# Shaping a nanobody against a DUF4864 protein

The target, a DUF4864 domain-containing protein from Rhodobacterales: MRMMVTFGLVAALAVATLGTPAKAQKEPITGVIGAQIEAFQANDMGTAFGFASPNIRALFGTPERFATMVEQGYPMVWRPADVRYLELREVAGNLWQRVMVTDADGDIHMLDYQMIETEAGWKINAVQLIKAPGANV

The starting nanobody: EVQLVESGGGLVQPGGSLRLSCVGSGRTSSIFFRGWYRQAPGQEPEFLARILNENFKEYADSVKGRFTISRDLAKSTVYLQMDYLKPEDTAVYYCNAIFMGTGDDAWGQGTQVTVSS

Co-folded model of the target and the binder:
């Protein structure tokens, strides 16, 4: 019967759902970035450090050293006035969440967060400031 | 890939000064920290200093107050200003870069510093 050909099309649709995990990952990823910023705002450096990847945690050793680095080195993500989540993209097998922040002085910065999935959940593995003329960390 | 090249080493008398330079080329925007280490013969490498930016620098206690790390982003260059040099500062000095994400590092070839009367 003509309906037997239709079953082949249904099977093809089921196969199509296996290839696009990146967009389904955006909410957990932005949740982690937002939770780290909230932890900085609440002065909860242990929680903020817990969202850093194992490599970052090994580099700094303590929540206090990590928090000092963020406050001094990346002040725009220390306690921003506003955060907007832009495109999540995969580059060479790595996930990067673009984030636009308004810092405490009202200046706009663009950053890319590299996100990794661990057995303990999503972690922040790198943060890159996207430079424009006249814009610095 | 990133390549690092040190320069500015040499012979200096005790109490003298030197400025080391480390020029980076390649994908330097992926660098998290730039830093300096030294190694005397038969010894383990010793951390000296690292810089994220002008607002975040770290120094080993052995050189704090005598050595100053700085950078010039336009030249992709990191400097180590070494003042009040002592014979125990004699070593090969290496610059290094720690990359974001991987935690991998890149090393320069080293430059000899000799402090002798």
């Amino acid at each position: 019967m003509r309906m037997m050909v239709t079953f082949g099309l249904v099977a093809a649709l089921a196969v199509a759902t296996l290839g696009t995990p990146a967009k389904a990952q955006k909410e957990p990823i932005t949740g982690v970035i937002g939770a780290q910023i909230e932890a900085f705002q609440a002065n909860d450096m242990g929680t903020a450090f817990g969202f850093a990847s194992p490599n970052i945690r090994a580099l700094f050793g303590t929540p206090e050293r990590f928090a000092t680095m963020v406050e001094q080195g990346y002040p725009m993500v220390w306690r921003p006035a506003d955060v907007r989540y832009l495109e999540l993209r995969e580059v060479a097998g790595n996930l990067w969440q673009r984030v636009m922040v308004t810092d405490a002085d009202g200046d706009i910065h663009m950053l890319d967060y590299q996100m990794i999935e661990t057995e303990a959940g999503w972690k922040i593995n790198a943060v890159q400031l996207i430079k424009a003329p006249g814009a610095n960390v | 890939e990133v390549q690092l090249v040190e320069s500015g080493g040499g012979l200096v008398q005790p109490g003298g000064s030197l400025r080391l330079s480390c020029v980076g080329s390649g994908r330097t925007s992926s660098i998290f920290f730039r830093g300096w280490y030294r190694q005397a013969p038969g010894q383990e490498p010793e951390f000296l200093a690292r810089i994220l930016n002008e607002n975040f620098k770290e120094y080993a206690d052995s050189v704090k107050g005598r050595f100053t790390i700085s950078r010039d982003l336009a030249k992709s260059t990191v400097y180590l200003q070494m003042d009040y040099l002592k014979p125990e500062d004699t070593a090969v000095y290496y610059c290094n870069a720690i990359f974001m994400g991987t935690g991998d590092d890149a090393w320069g070839q080293g430059t000899q510093v000799t402090v002798s009367s």

The site on the target has a helical part, including Asn55, Ile56, Leu59, Phe60, Arg65, Thr68, Met69, Gln72 and Gly73. Beside it lie the loop residue Tyr74 and strands carrying Gln114 and Asn125 through Leu129. Numbering is sequential along each chain, with no antibody scheme applied.

Every structure and binding effect here is computed, not measured. Each round alters the template, meaning the best design so far, and is compared with it.

## 1. Positions 52, 99, 100 and 103

The nanobody takes phenylalanine in place of Leu52, Met100 and Gly103, and isoleucine in place of Phe99. Leu52 rests on the target's Met69, Gly73 and Tyr74, and Met100 on Ala126 through Gln128. Gly103 grazes target Asn55, while Phe99 has no steady partner. What do three new rings do?

The set is predicted to destabilize the complex. The pose shifts: Phe52 moves to the target's Leu59 and Phe60, Phe100 reaches Trp96, and Phe103 meets Asn55 and Ile56. The nanobody's Phe32 gains target Ile56 but loses Tyr74, Phe33 leaves Phe60, and Gly101 loses a hydrogen bond. The added bulk may displace existing contacts, though no single change can be blamed.

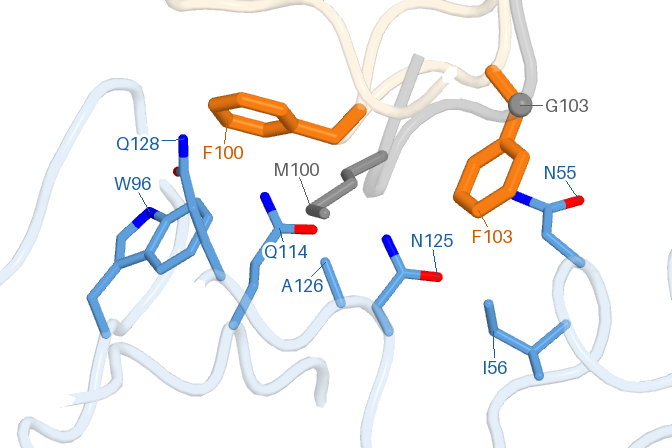
Phenylalanines in place of Met100 and Gly103 near target Asn55, Ile56, Trp96 and Gln128, with old side chains gray, new ones orange and target residues blue. In every panel, a dashed line is a polar contact in that particular model; some don't hold up in repeat predictions, and the text doesn't count them.

## 2. Position 58

The nanobody's Glu58, in CDR2, forms a salt bridge with the target's Arg65. Does aspartate in place of Glu58, the same charge on a shorter arm, serve equally?

It is expected to hurt. The bridge survives, but the nanobody's Leu52 and Asn53 lose target Gly73, and Met100 loses Gln128. Keeping the bridge with less reach probably pulls the nanobody out of position.

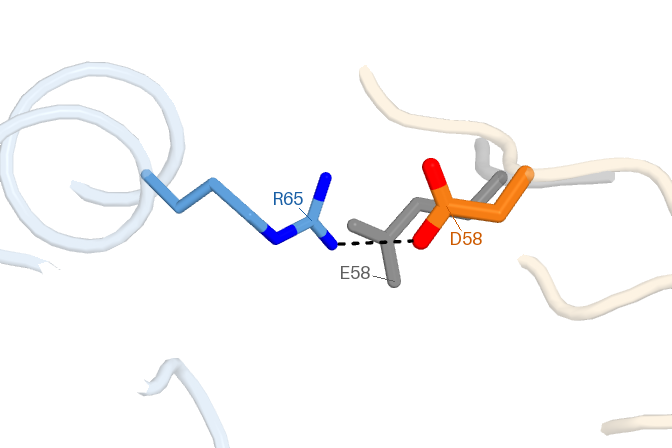
Aspartate in place of Glu58, with target Arg65.

## 3. Position 50

The nanobody's Arg50 sits near the target's Arg65, positive beside positive. What happens with neutral tyrosine in place of Arg50?

The prediction is that it greatly destabilizes the complex, and no reliable pose emerges. Charge repulsion cannot explain this; perhaps a rigid ring fails to fit where a flexible chain does.

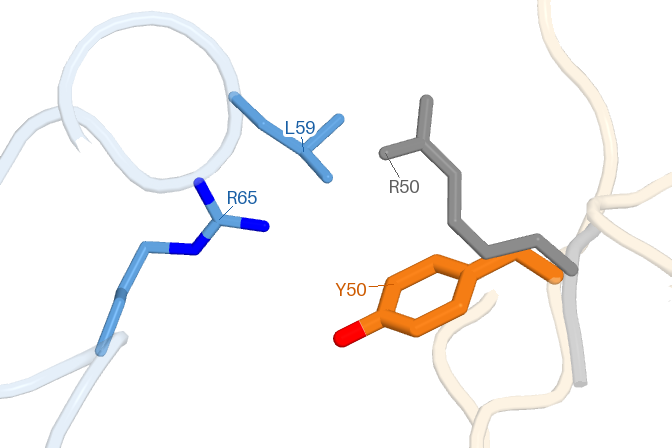
Tyrosine in place of Arg50, laid onto the earlier pose near target Leu59 and Arg65.

## 4. Positions 32, 52, 101 and 102

Now the nanobody has tryptophan in place of Phe32, glutamine in place of Leu52, leucine in place of Gly101 and asparagine in place of Thr102. Phe32 lies against the target's Leu59, Phe60 and Tyr74, and Leu52 against Met69, Gly73 and Tyr74. The backbones of Gly101 and Thr102 bond to target Asn55, and Gly101 also to Asn125. How does the site respond?

These changes are expected to hurt badly, and the nanobody's placement becomes uncertain. Crowding at 32 or 101, or a polar group on a greasy patch at 52, could each contribute.

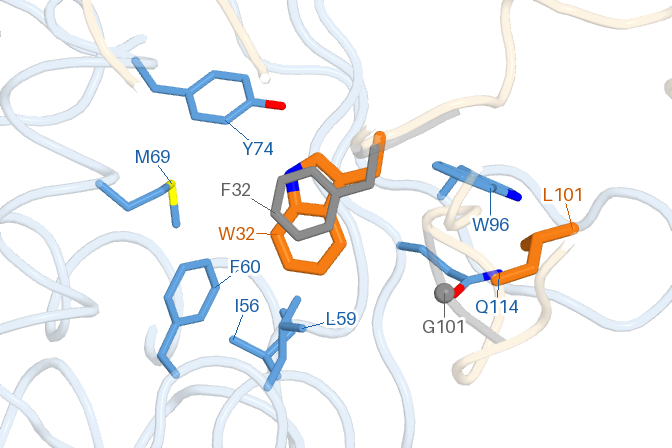
Leucine in place of Gly101 and tryptophan in place of Phe32, laid onto the earlier pose near target Leu59, Phe60, Trp96 and Gln114.

## 5. Position 32

Tyrosine in place of Phe32 adds one hydroxyl to the CDR1 ring touching the target's Leu59, Phe60 and Tyr74. Does one oxygen matter?

It is predicted to destabilize the complex, leaving no trustworthy pose. A likely reason is the cost of burying a polar group among hydrophobic side chains.

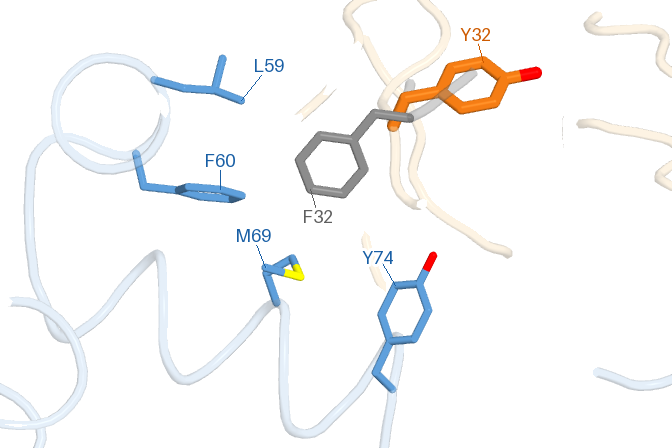
Tyrosine in place of Phe32, with target Leu59, Phe60, Met69 and Tyr74.

## 6. Position 56

The nanobody's Phe56 lies on the target's Phe60, Thr68, Met69 and Gln72. What does the same hydroxyl do here, with tyrosine in place of Phe56?

This change is predicted to stabilize the complex, and it joins the template. The ring keeps Thr68, Met69 and Gln72 but leaves Phe60. No new hydrogen bond explains the gain, though these more polar surroundings may suit a hydroxyl.

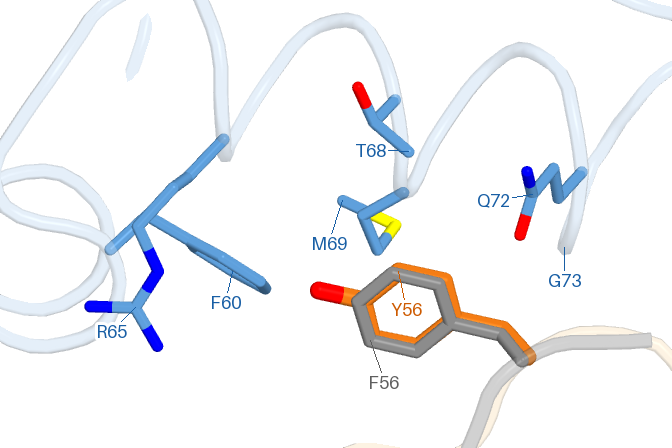
Tyrosine in place of Phe56, with target Phe60, Thr68, Met69 and Gln72.

## 7. Position 103

In this template, Gly103 of CDR3 has no lasting contact with the target. How does phenylalanine in place of Gly103 fare alone?

It is expected to help, and is carried forward. The ring settles on the target's Asn55, Ile56 and Leu59, apparently covering unused hydrophobic surface, and the nanobody's Arg50 no longer sits near target Arg65. Round 1 included this same change, so the trouble there probably came from its companions or the combination.

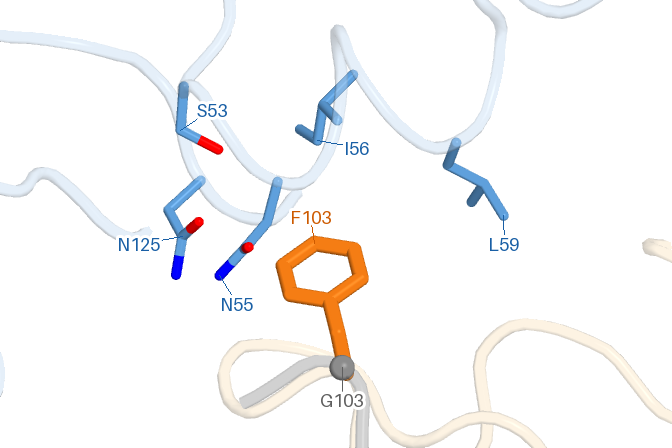
Phenylalanine in place of Gly103, with target Asn55, Ile56, Leu59 and Asn125.

## 8. Position 29

The nanobody's Ser29 has a backbone hydrogen bond with the target's Gln128. Does alanine in place of Ser29 make a difference?

Alanine is expected to hurt. The bond disappears, leaving only a glancing contact. Since alanine has the same backbone, the effect may be indirect, through the shape of CDR1.

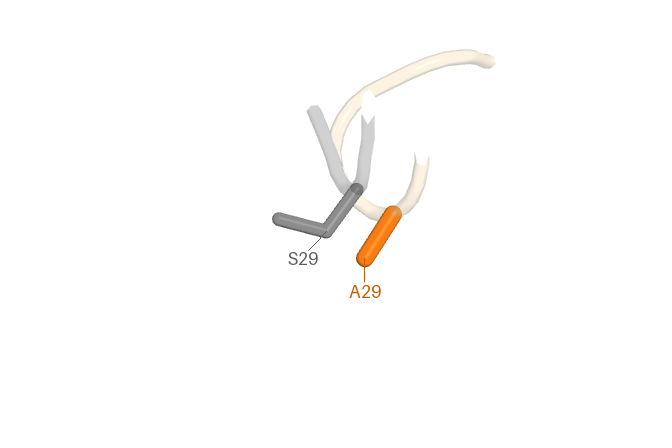
Alanine in place of Ser29, with no target residue close enough to draw.

## 9. Position 56

The nanobody's Tyr56 covers the target's Thr68, Met69 and Gln72. Can isoleucine in place of Tyr56 do that job?

The complex is predicted to be strongly destabilized, with no dependable pose. A short, branched side chain probably cannot span the helix surface as either aromatic ring does.

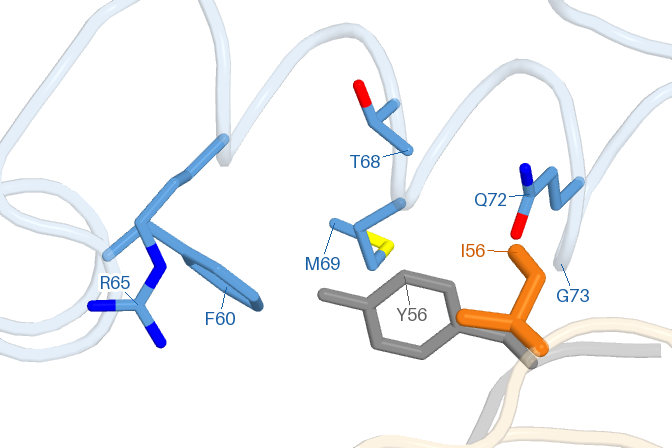
Isoleucine in place of Tyr56, laid onto the earlier pose near target Thr68, Met69 and Gln72.

## 10. Position 32

The nanobody's Phe32 now rests on the target's Leu59 and Phe60. What does tyrosine in place of Phe32 do in this template?

Here it is expected to hurt a great deal. The tyrosine bonds to the backbone of target Val127, but the packing on Leu59 and Phe60 is gone. One hydrogen bond seems poor payment for that hydrophobic contact.

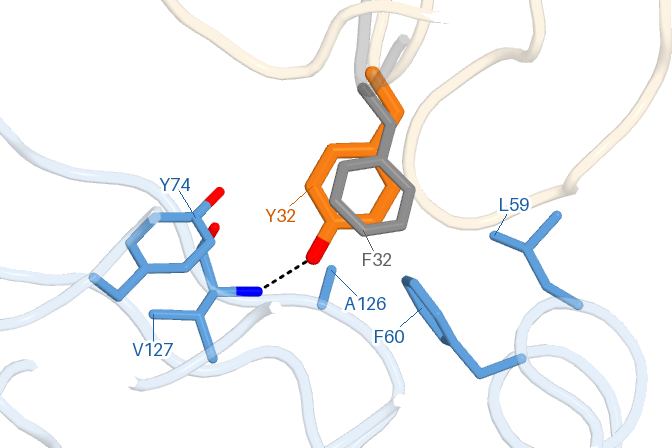
Tyrosine in place of Phe32, with target Leu59, Phe60 and Val127.

## 11. Positions 32, 52, 53 and 56

The nanobody gets tyrosine in place of Phe32, alanine in place of Leu52, aspartate in place of Asn53 and serine in place of Tyr56. The old residues cover the target's Leu59, Phe60 and much of Thr68 through Tyr74, with Asn53 bonding to the Gly73 backbone. What comes of a smaller, more polar face?

It is predicted to destabilize the complex severely, and no pose is convincing. Tyr32 is already unfavorable alone, and trimming 52 and 56 presumably removes more packing.

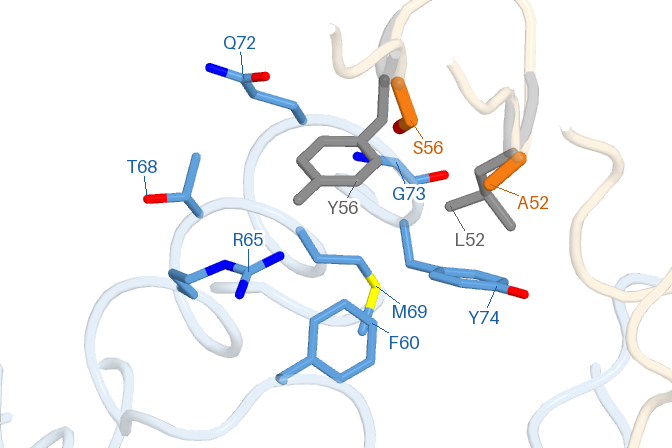
Serine in place of Tyr56 and alanine in place of Leu52, laid onto the earlier pose near target Thr68, Met69, Gln72 and Tyr74.

## 12. Positions 29, 32, 53 and 101

Next come glutamine in place of Ser29, leucine in place of Phe32, tryptophan in place of Asn53 and serine in place of Gly101. In order, the old residues meet the target's Gln128, its Leu59 and Phe60, its Gly73 and its Asn125. Where does this mixture lead?

It is expected to hurt greatly. Trp53 keeps the bond to target Gly73 and packs there, and Ser101 adds a bond to Gln114. But Gln29 only brushes Gln128, Leu32 hardly reaches Leu59 and Tyr74, Leu52 loses Gly73, and Arg50 is again near target Arg65. Those setbacks plausibly outweigh the gains.

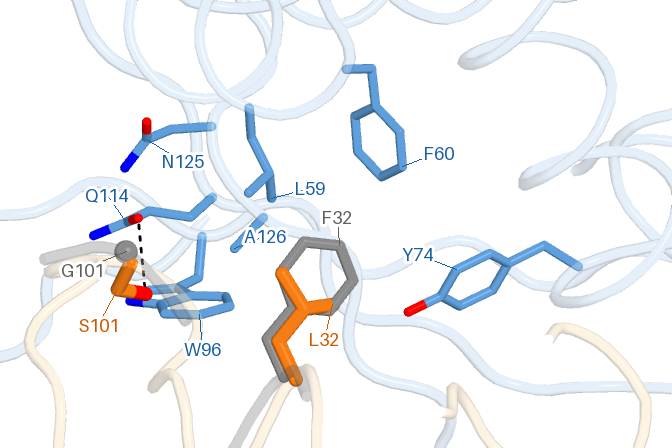
Serine in place of Gly101 and leucine in place of Phe32, with target Leu59, Tyr74, Gln114 and Asn125.

## 13. Positions 32, 52, 53 and 98

Consider arginine in place of Phe32, lysine in place of Leu52, valine in place of Asn53 and leucine in place of Ile98. The first two old residues cover the target's Leu59, Phe60, Met69 and Tyr74, Asn53 bonds to Gly73, and Ile98 skims Leu59. How do positive charges fare here?

The set is predicted to destabilize the complex sharply, and the pose is unresolved. Charges on hydrophobic surface are the likeliest cause, though neither is tested alone.

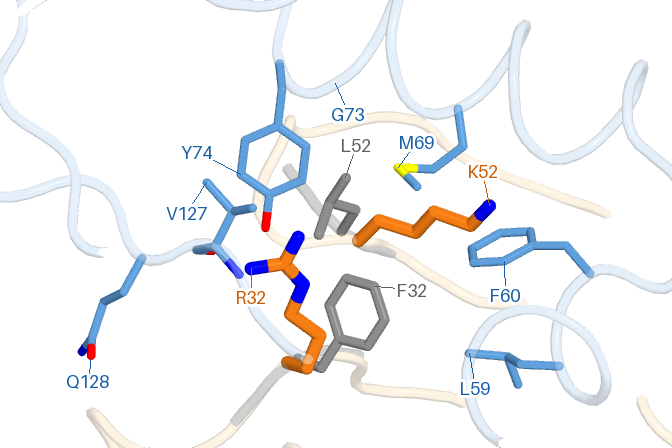
Arginine in place of Phe32 and lysine in place of Leu52, laid onto the earlier pose near target Leu59, Phe60, Met69 and Tyr74.

## 14. Positions 50, 52, 101 and 103

This round puts lysine in place of Arg50, alanine in place of Leu52, threonine in place of Gly101 and leucine in place of Phe103. Arg50 grazes the target's Leu59, Leu52 lies on Met69, Gly73 and Tyr74, Gly101 bonds to Asn125, and Phe103 covers Asn55, Ile56 and Leu59. What is the net effect?

Together they are expected to hurt considerably, with no firm placement. Smaller side chains at 52 and 103 may leave gaps, while threonine may strain CDR3.

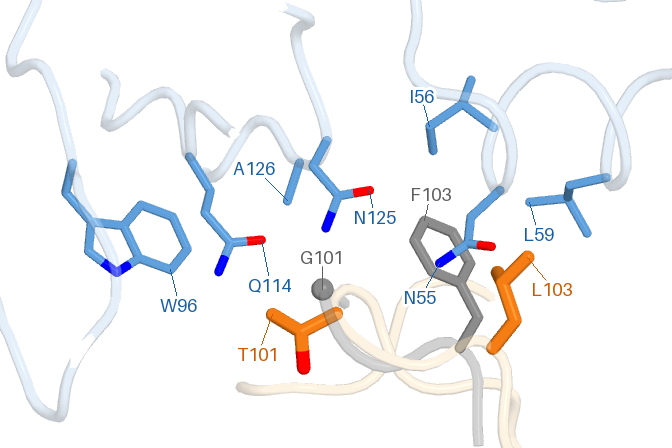
Leucine in place of Phe103 and threonine in place of Gly101, with target Asn55, Ile56, Leu59 and Asn125.

## 15. Positions 53, 55, 100 and 104

The nanobody takes phenylalanine in place of Asn53, threonine in place of its own Asn55, leucine in place of Met100 and glutamate in place of Asp104. Asn53 bonds to the target's Gly73, Asn55 brushes Gln72, Met100 rests on Gln128, and Asp104 has no steady partner. What do these four do?

They are predicted to stabilize the complex, and all enter the template. Phe53 trades its hydrogen bond for packing on the target's Gly73, Tyr74 and Leu129. Thr55 bonds to the Gln72 backbone, Leu100 touches Ala126 and Gln128, and Glu104 stays free. Elsewhere, Arg50 bonds to the backbone of target Leu59 and Tyr56 reaches Phe60, though Leu52 loses Gly73. Broader coverage probably explains the gain, but the credit belongs to the group.

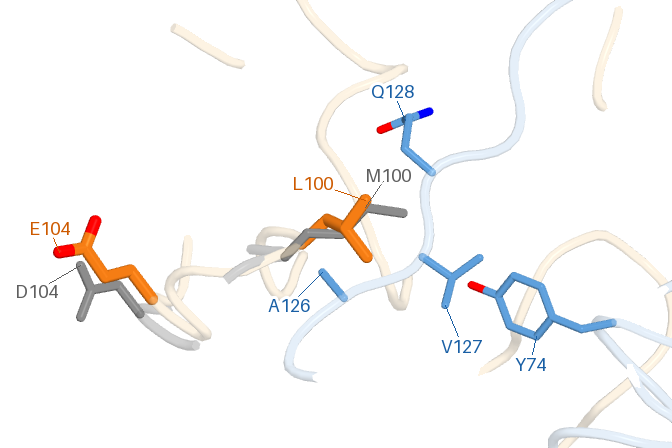
Leucine in place of Met100 and glutamate in place of Asp104, with target Ala126, Val127 and Gln128.

## 16. Positions 29, 50, 56 and 98

Take glycine in place of Ser29, glutamate in place of Arg50, isoleucine in place of Tyr56 and leucine in place of Ile98. Ser29 and Ile98 lightly touch the target's Gln128 and Leu59, respectively. Arg50 bonds to and packs against Leu59, and Tyr56 spans Phe60, Thr68, Met69 and Gln72. What follows when a charge reversal joins three other changes?

The combination is expected to hurt heavily, and yields no credible pose. Ile56 is very unfavorable alone, so we cannot judge glutamate separately, although it probably forfeits the bond to Leu59.

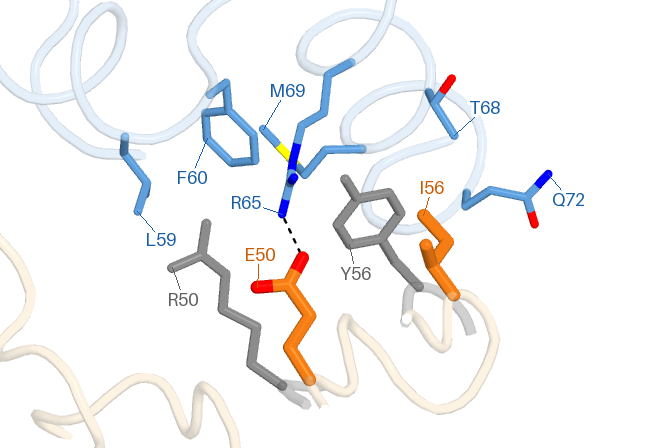
Isoleucine in place of Tyr56 and glutamate in place of Arg50, with target Leu59, Arg65, Met69 and Gln72.

## 17. Position 32

The nanobody's Phe32 sits against the target's Leu59, Phe60 and Tyr74. What about glutamine in place of Phe32?

Glutamine is predicted to destabilize the complex greatly. It holds no steady contact, and Arg50 loses its bond to target Leu59. The nonpolar ring seems to support its neighbor's interaction as well as its own.

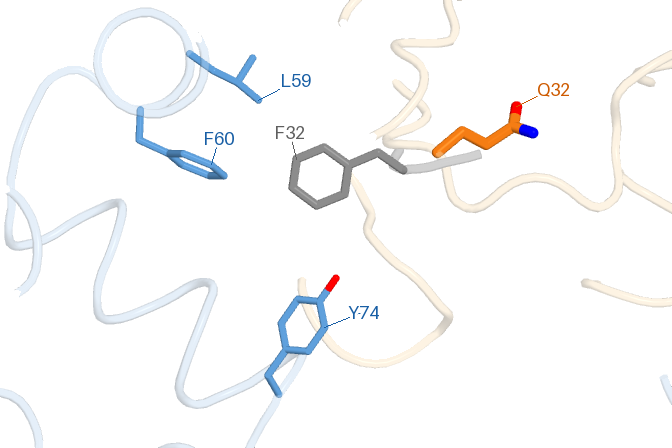
Glutamine in place of Phe32, with target Leu59, Phe60 and Tyr74.

## What this target wants

The best design is the template from round 15: EVQLVESGGGLVQPGGSLRLSCVGSGRTSSIFFRGWYRQAPGQEPEFLARILFETYKEYADSVKGRFTISRDLAKSTVYLQMDYLKPEDTAVYYCNAIFLGTFEDAWGQGTQVTVSS

It carries Phe53, Thr55, Tyr56, Leu100, Phe103 and Glu104. Its modelled interface is confident, and its complex is predicted to be far more stable than the starting one.

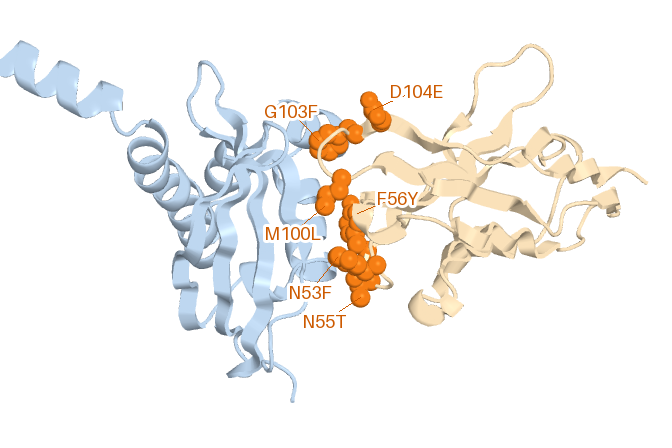
The final complex, with the target pale blue, the nanobody pale orange and side chains that differ from the start as orange spheres.

The predictions favor hydrophobic cover over the target's Ile56, Leu59, Phe60, Met69 and Tyr74. On the nanobody, that means phenylalanine at 32 and 103 and tyrosine at 56, each supported by single changes. Phe33, never varied, and Leu52, varied only in groups, complete the patch. Phe53, Thr55 and Leu100 extend the contact, though they are favored only as a set with Glu104.

Among the polar contacts, the predictions favor long side chains: Glu58 for the target's Arg65, and Arg50 for the Leu59 backbone. They also favor keeping Ser29 and, less certainly, Gly101, whose backbone bonds to target Asn125. They disfavor polar groups at 32, losing the ring at 56, shortening the acid at 58, tyrosine at 50, and gaining a hydrogen bond at the expense of central hydrophobic packing.